User: The target is a class I SAM-dependent methyltransferase from Bacillales, possibly one domain of it: MEKVTIPDFLESNQQQWDEEYKSNAWDYLSDITEYARYSVVYGYIRKFIGTEGILDMGCGTGILFDMLLDSEKQGYTGIDLSQEAIKVASAKSSLNQFHCGDINHYVPAKKYDVIVFNESLHYVPNTPQKLLDYSNYLTPHGVIISSLYSHKNKEDLAYMMIENKVTEMDQCKDFEVMDKVSVFNHHAELKWYVHLLKRKHTDL

The starting nanobody is: QVQLVESGGGLVQVGGSLRLSCVVSGSIFSLYSVGWYRQAPGKRREMVADIVSTGITKYAGSVKGRFTISRDNAKKTSYLQMNNVKPEDTGVYYCRLGGYRDYWGQGTQVTVSS

Where is the site?

Model: It spans the target's N-terminal region, including Leu10 and Gln16, the stretch from Tyr149 to Ala158, and strand residues Leu190 and Trp192. Numbering runs sequentially along each chain, not by an antibody scheme. Every structure and outcome here comes from prediction, not from an assay.

User: What does serine 53 to phenylalanine do in the binder's CDR2?

Model: The starting design has no reliable pose, so Ser53 has no known partners. The calculation disfavors the substitution. The pose stays uncertain, leaving no contacts to explain why.

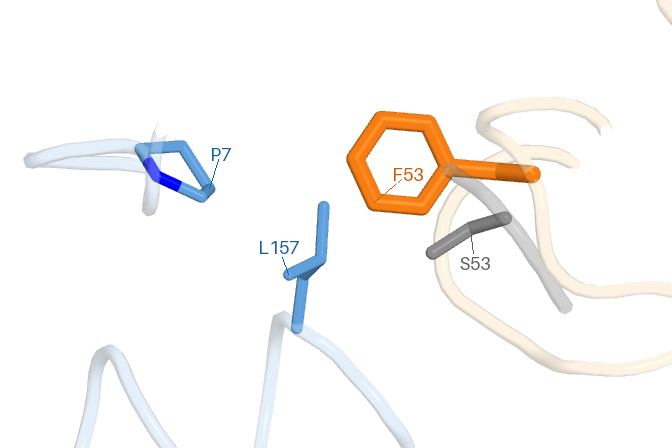
Serine 53 to phenylalanine near target Pro7 and Leu157, with the old binder laid onto the new pose, the old side chain gray, the new one orange and target residues blue. Dashes in these pictures mark polar contacts in a single prediction; the text follows the consensus of the predictions, so the two can differ.

User: And aspartate 50 to glutamate, also in CDR2?

Model: Asp50 likewise has no trustworthy contacts, and the calculation is indifferent to the change. The longer Glu50 hydrogen-bonds to target Asn153, apparently to little benefit, so the starting design stays.

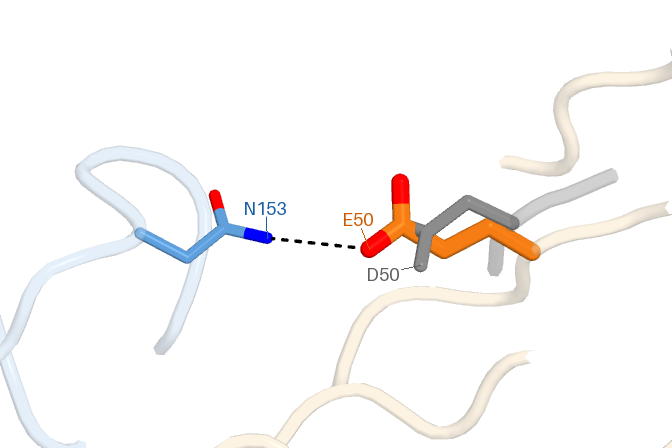
Aspartate 50 to glutamate beside target Asn153.

User: What about combining serine 53 to phenylalanine with tyrosine 100 to arginine and arginine 101 to glycine in CDR3?

Model: None of the old residues can be placed reliably. The set is disfavored and dropped. With the pose still unresolved, the cause is unclear.

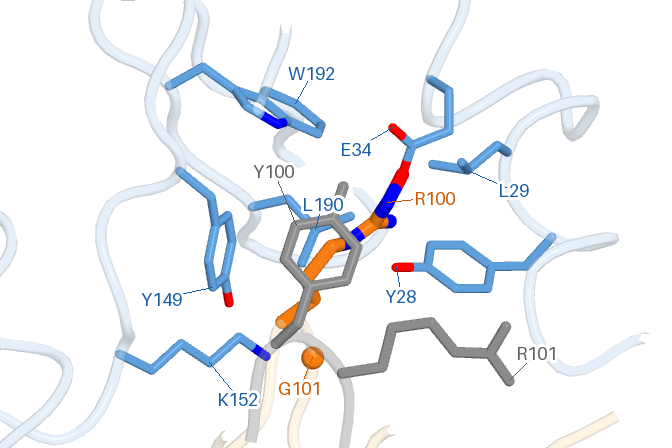
Tyrosine 100 to arginine and arginine 101 to glycine near target Tyr28, Glu34 and Trp192.

User: How does isoleucine 28 to tyrosine fare in CDR1?

Model: Ile28 has no established partners either. The calculation strongly favors this substitution, making it the best design so far. Binder Tyr28 lies against target Leu10 and hydrogen-bonds to Gln16 and the Glu11 backbone. A ring with a polar tip probably anchors the loop on this partly greasy, partly polar patch.

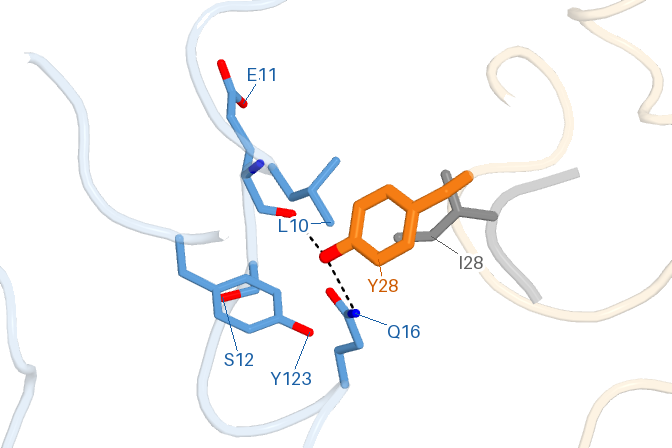
Isoleucine 28 to tyrosine among target Leu10, Glu11 and Gln16.

User: Then tyrosine 28 to aspartate?

Model: This replaces the ring on target Leu10 and its hydrogen-bonding hydroxyl. It is disfavored, so tyrosine stays. Asp28 only grazes target Leu10 and Gln16, although binder Leu31 now meets Leu10. Aspartate is probably too short and polar to do the ring's job.

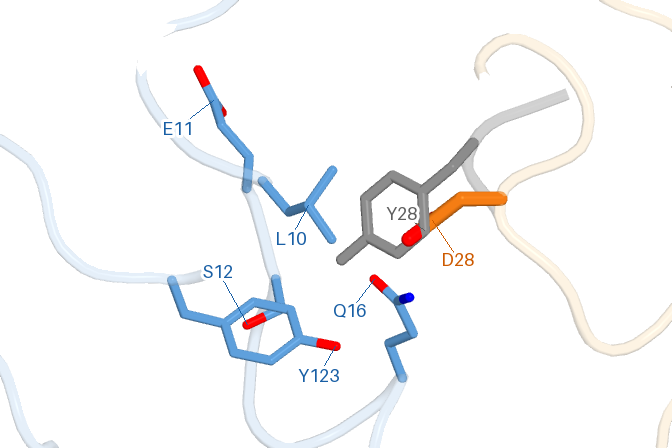
Tyrosine 28 to aspartate near target Leu10, Glu11 and Gln16.

User: What of glycine 26 to leucine, serine 27 to threonine and glycine 99 to serine together?

Model: In CDR1, Gly26 has no lasting contact and Ser27 hydrogen-bonds to target Gln16. In CDR3, Gly99 brushes target Tyr149 and His151. The calculation favors the trio, and all are carried forward. Leu26 remains uninvolved, Thr27 rests against Gln16, and Ser99 just reaches His151. Replacing glycines may stiffen the loops, but no single substitution can take the credit.

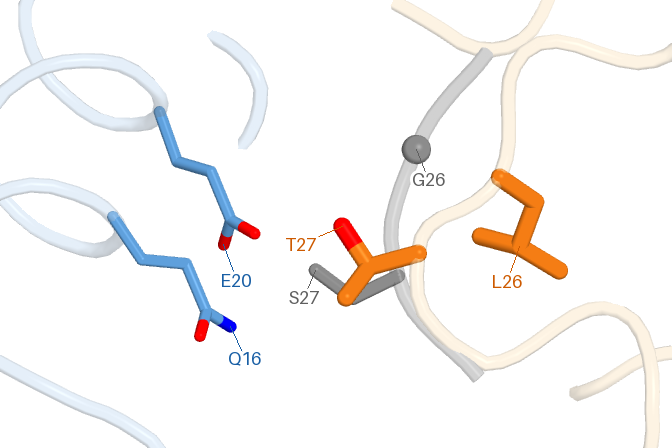
Serine 27 to threonine and glycine 26 to leucine near target Gln16 and Glu20.

User: And glycine 98 to leucine in CDR3?

Model: Gly98 only skims target Asp156. Leucine is favored and joins the best design so far. It leans on target Lys152, whose long carbon chain plausibly offers a nonpolar surface. Binder Tyr100 shifts onto target Trp26 and His151, giving up Trp192 and a hydrogen bond to Glu34, while binder Arg101 loses its salt bridge to target Asp31.

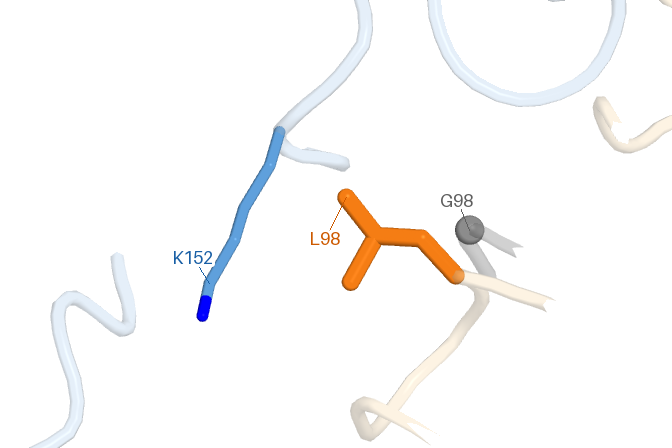
Glycine 98 to leucine beside target Lys152.

User: What happens with tyrosine 103 to asparagine?

Model: Binder Tyr103, in CDR3, has only slight contact with the target's Tyr28. This step is favored by the calculation and kept. Asn103 makes no consistent contact, but binder Tyr100 regains target Glu34 and Trp192 and adds Leu190. Meanwhile, binder Thr27 loses its packing against target Gln16 and a hydrogen bond to Glu20, and binder Gln1 loses a backbone hydrogen bond to target Ser23. The benefit is likely indirect, through the seating of Tyr100.

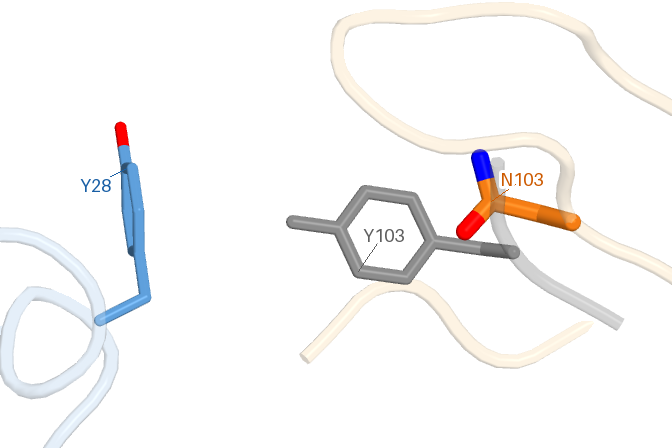
Tyrosine 103 to asparagine near target Tyr28.

User: How about threonine 27 to isoleucine?

Model: Thr27 now sits at the fringe of target Gln16 and Glu20. The calculation disfavors isoleucine, so threonine remains. Ile27 presses against both, and binder Leu31 and Tyr100 add packing on target Leu10 and Glu34, respectively. However, binder Tyr28 loses its hydrogen bond to Gln16. A larger greasy group may disturb this polar patch.

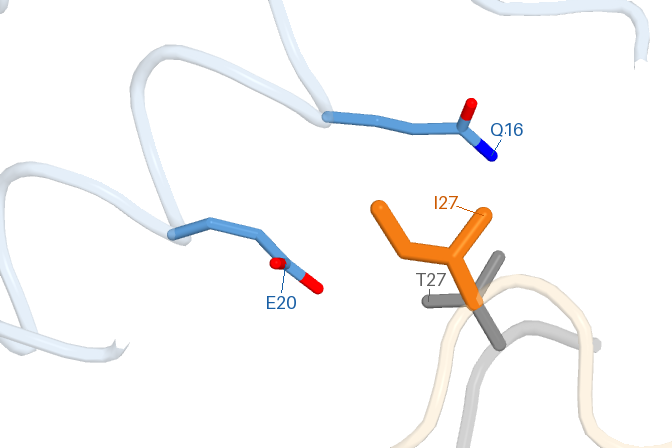
Threonine 27 to isoleucine beside target Gln16 and Glu20.

User: And tyrosine 100 to phenylalanine?

Model: Binder Tyr100 nestles among target Tyr28, Tyr149, Leu190 and Trp192, hydrogen-bonding to Glu34 and, through its own backbone, to Lys152. Removing its hydroxyl is disfavored, and tyrosine is retained. Phe100 lies against target Tyr149 and His151, with a backbone hydrogen bond to Tyr149, while binder Thr27 returns to target Gln16. The bond to Glu34 probably helps hold the ring in its pocket.

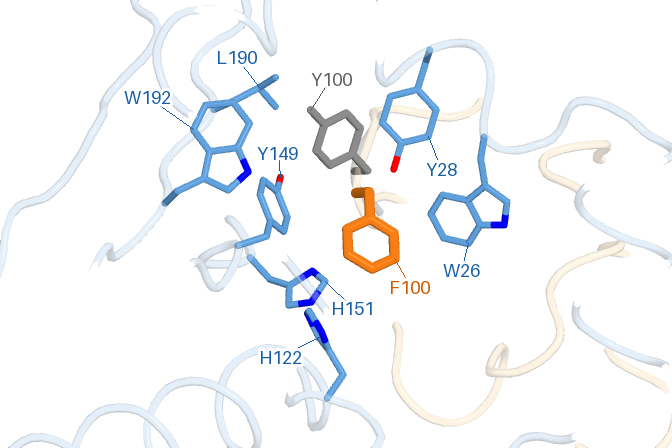
Tyrosine 100 to phenylalanine among target Tyr149, His151, Leu190 and Trp192.

User: What does arginine 101 to lysine do?

Model: Arg101 rests on the target's Tyr28. The calculation finds little to choose between them, so arginine stays. Lys101 keeps the charge but has no persistent partner, suggesting that the arginine's contact adds little.

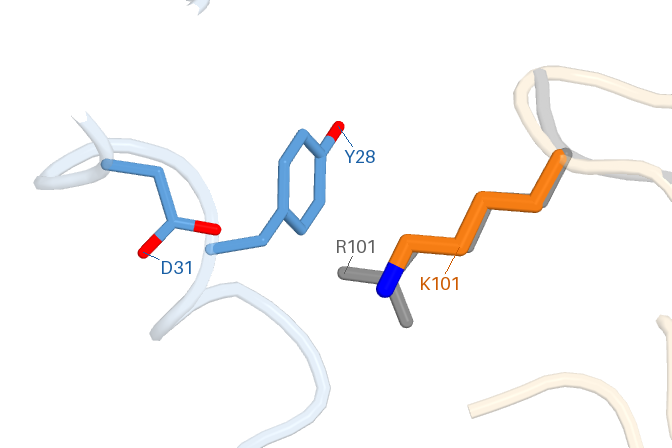
Arginine 101 to lysine near target Tyr28 and Asp31.

User: How does leucine 31 to valine fare in CDR1?

Model: Leu31 fits against target Pro7, Leu157 and Ala158, forming backbone-to-backbone hydrogen bonds with the latter two. Valine is disfavored and set aside. It picks up target Leu10 but loses Pro7 and the backbone bond to Leu157. New contacts from binder Thr27 to target Gln16 and Glu20, and from binder Ser53 to target Asp156, do not compensate. Leucine's particular length and shape seem to suit this spot.

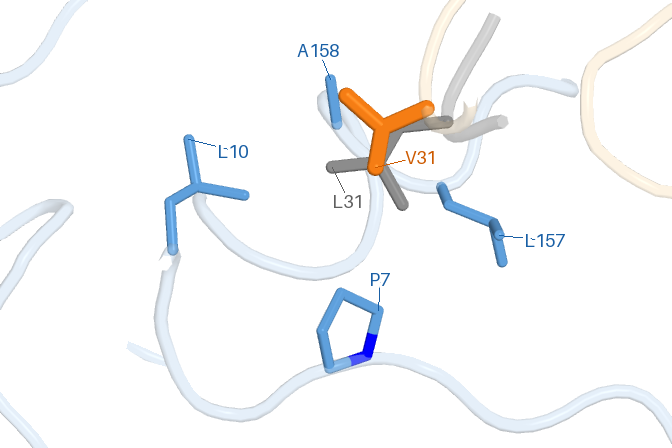
Leucine 31 to valine among target Pro7, Leu10, Leu157 and Ala158.

User: What about valine 52 to tryptophan, threonine 54 to arginine and lysine 58 to asparagine, all in CDR2?

Model: Val52 sits against target Glu155, Thr54 against Val4 and Leu157, and Lys58 forms a salt bridge with Glu155. The calculation strongly disfavors the combination, which is discarded. The pose becomes unreliable. Added bulk or the loss of lysine's charge could be responsible, but their effects cannot be separated.

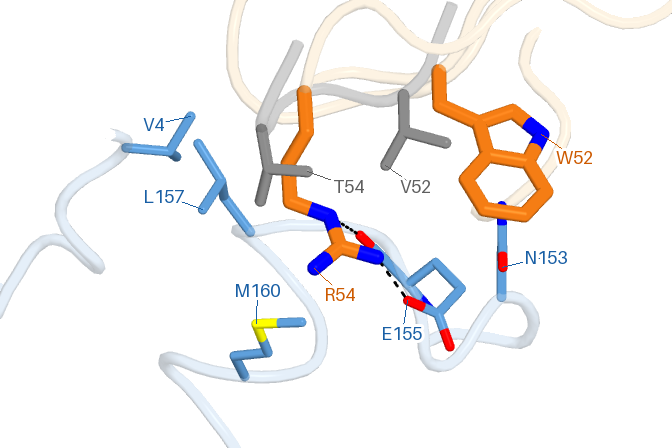
Threonine 54 to arginine and valine 52 to tryptophan near target Val4, Glu155 and Leu157.

User: And leucine 31 to phenylalanine?

Model: Leu31 again starts against target Pro7, Leu157 and Ala158. Phenylalanine is heavily disfavored, so leucine stays. Phe31 keeps those contacts and the backbone bonds and adds target Leu10, so the contacts do not explain the result. Taken with valine, it suggests a close requirement for size and shape.

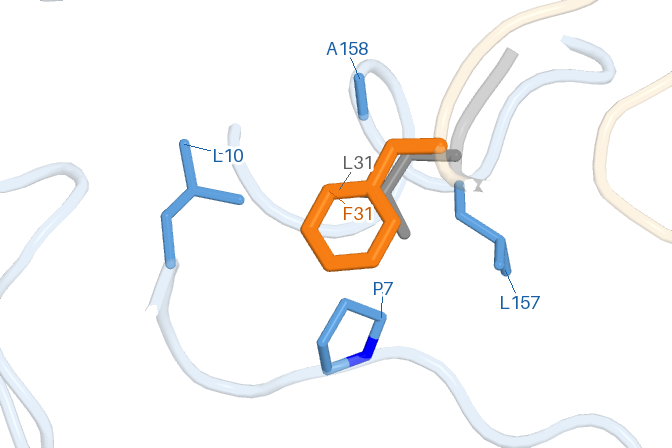
Leucine 31 to phenylalanine among target Pro7, Leu10, Leu157 and Ala158.

User: What of serine 33 to arginine, serine 53 to phenylalanine and threonine 54 to isoleucine together?

Model: Ser33, in CDR1, hydrogen-bonds to target Asn153 and Asp156. Ser53 touches target Leu157 and bonds to its backbone, while Thr54 meets Val4 and Leu157. The set is disfavored by a wide margin and is not kept. No dependable pose remains. Larger side chains may crowd the target loop and break its hydrogen bonds to the binder, though none can be singled out.

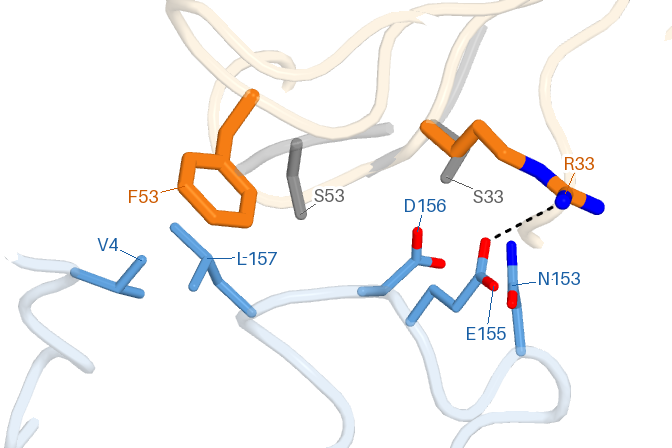
Serine 33 to arginine and serine 53 to phenylalanine near target Asn153, Asp156 and Leu157.

User: Which design is best overall?

Model: It is the one combining glycine 26 to leucine, serine 27 to threonine, isoleucine 28 to tyrosine, glycine 98 to leucine, glycine 99 to serine and tyrosine 103 to asparagine. The calculation favors it strongly over the start, and its interface is confidently predicted: QVQLVESGGGLVQVGGSLRLSCVVSLTYFSLYSVGWYRQAPGKRREMVADIVSTGITKYAGSVKGRFTISRDNAKKTSYLQMNNVKPEDTGVYYCRLLSYRDNWGQGTQVTVSS

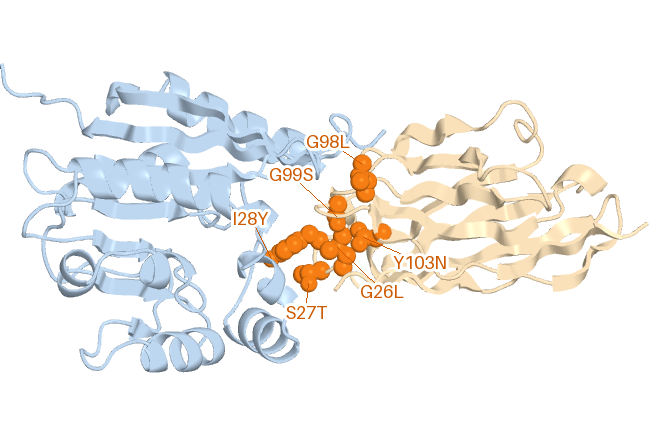
The whole final complex, with the target pale blue, the binder pale orange and side chains that differ from the start as orange spheres.

User: So what does this target want from a binder?

Model: The predictions favor tyrosines at binder positions 28 and 100, each supplying both a ring and a hydroxyl. The first covers target Leu10 and Tyr123 and bonds to Gln16 and the Glu11 backbone. The second sits by target Leu190 and Trp192 and bonds to Glu34. They also favor leucine at 31, against target Pro7, Leu157 and Ala158, leucine at 98, against Lys152, and asparagine over tyrosine at 103.

Along the target's 151 to 158 loop, the modelled interface uses binder Tyr32, the small hydrogen-bonding Ser33 and Ser53, the compact Val52 and Thr54, and a positive charge at 58 facing target Glu155. The evidence for keeping these is weaker, since they are mostly changed in groups or not at all.

The predictions argue against aspartate at 28, isoleucine at 27, phenylalanine at 100, either valine or phenylalanine at 31, and several bulky substitutions at once around 33 and 52 to 54.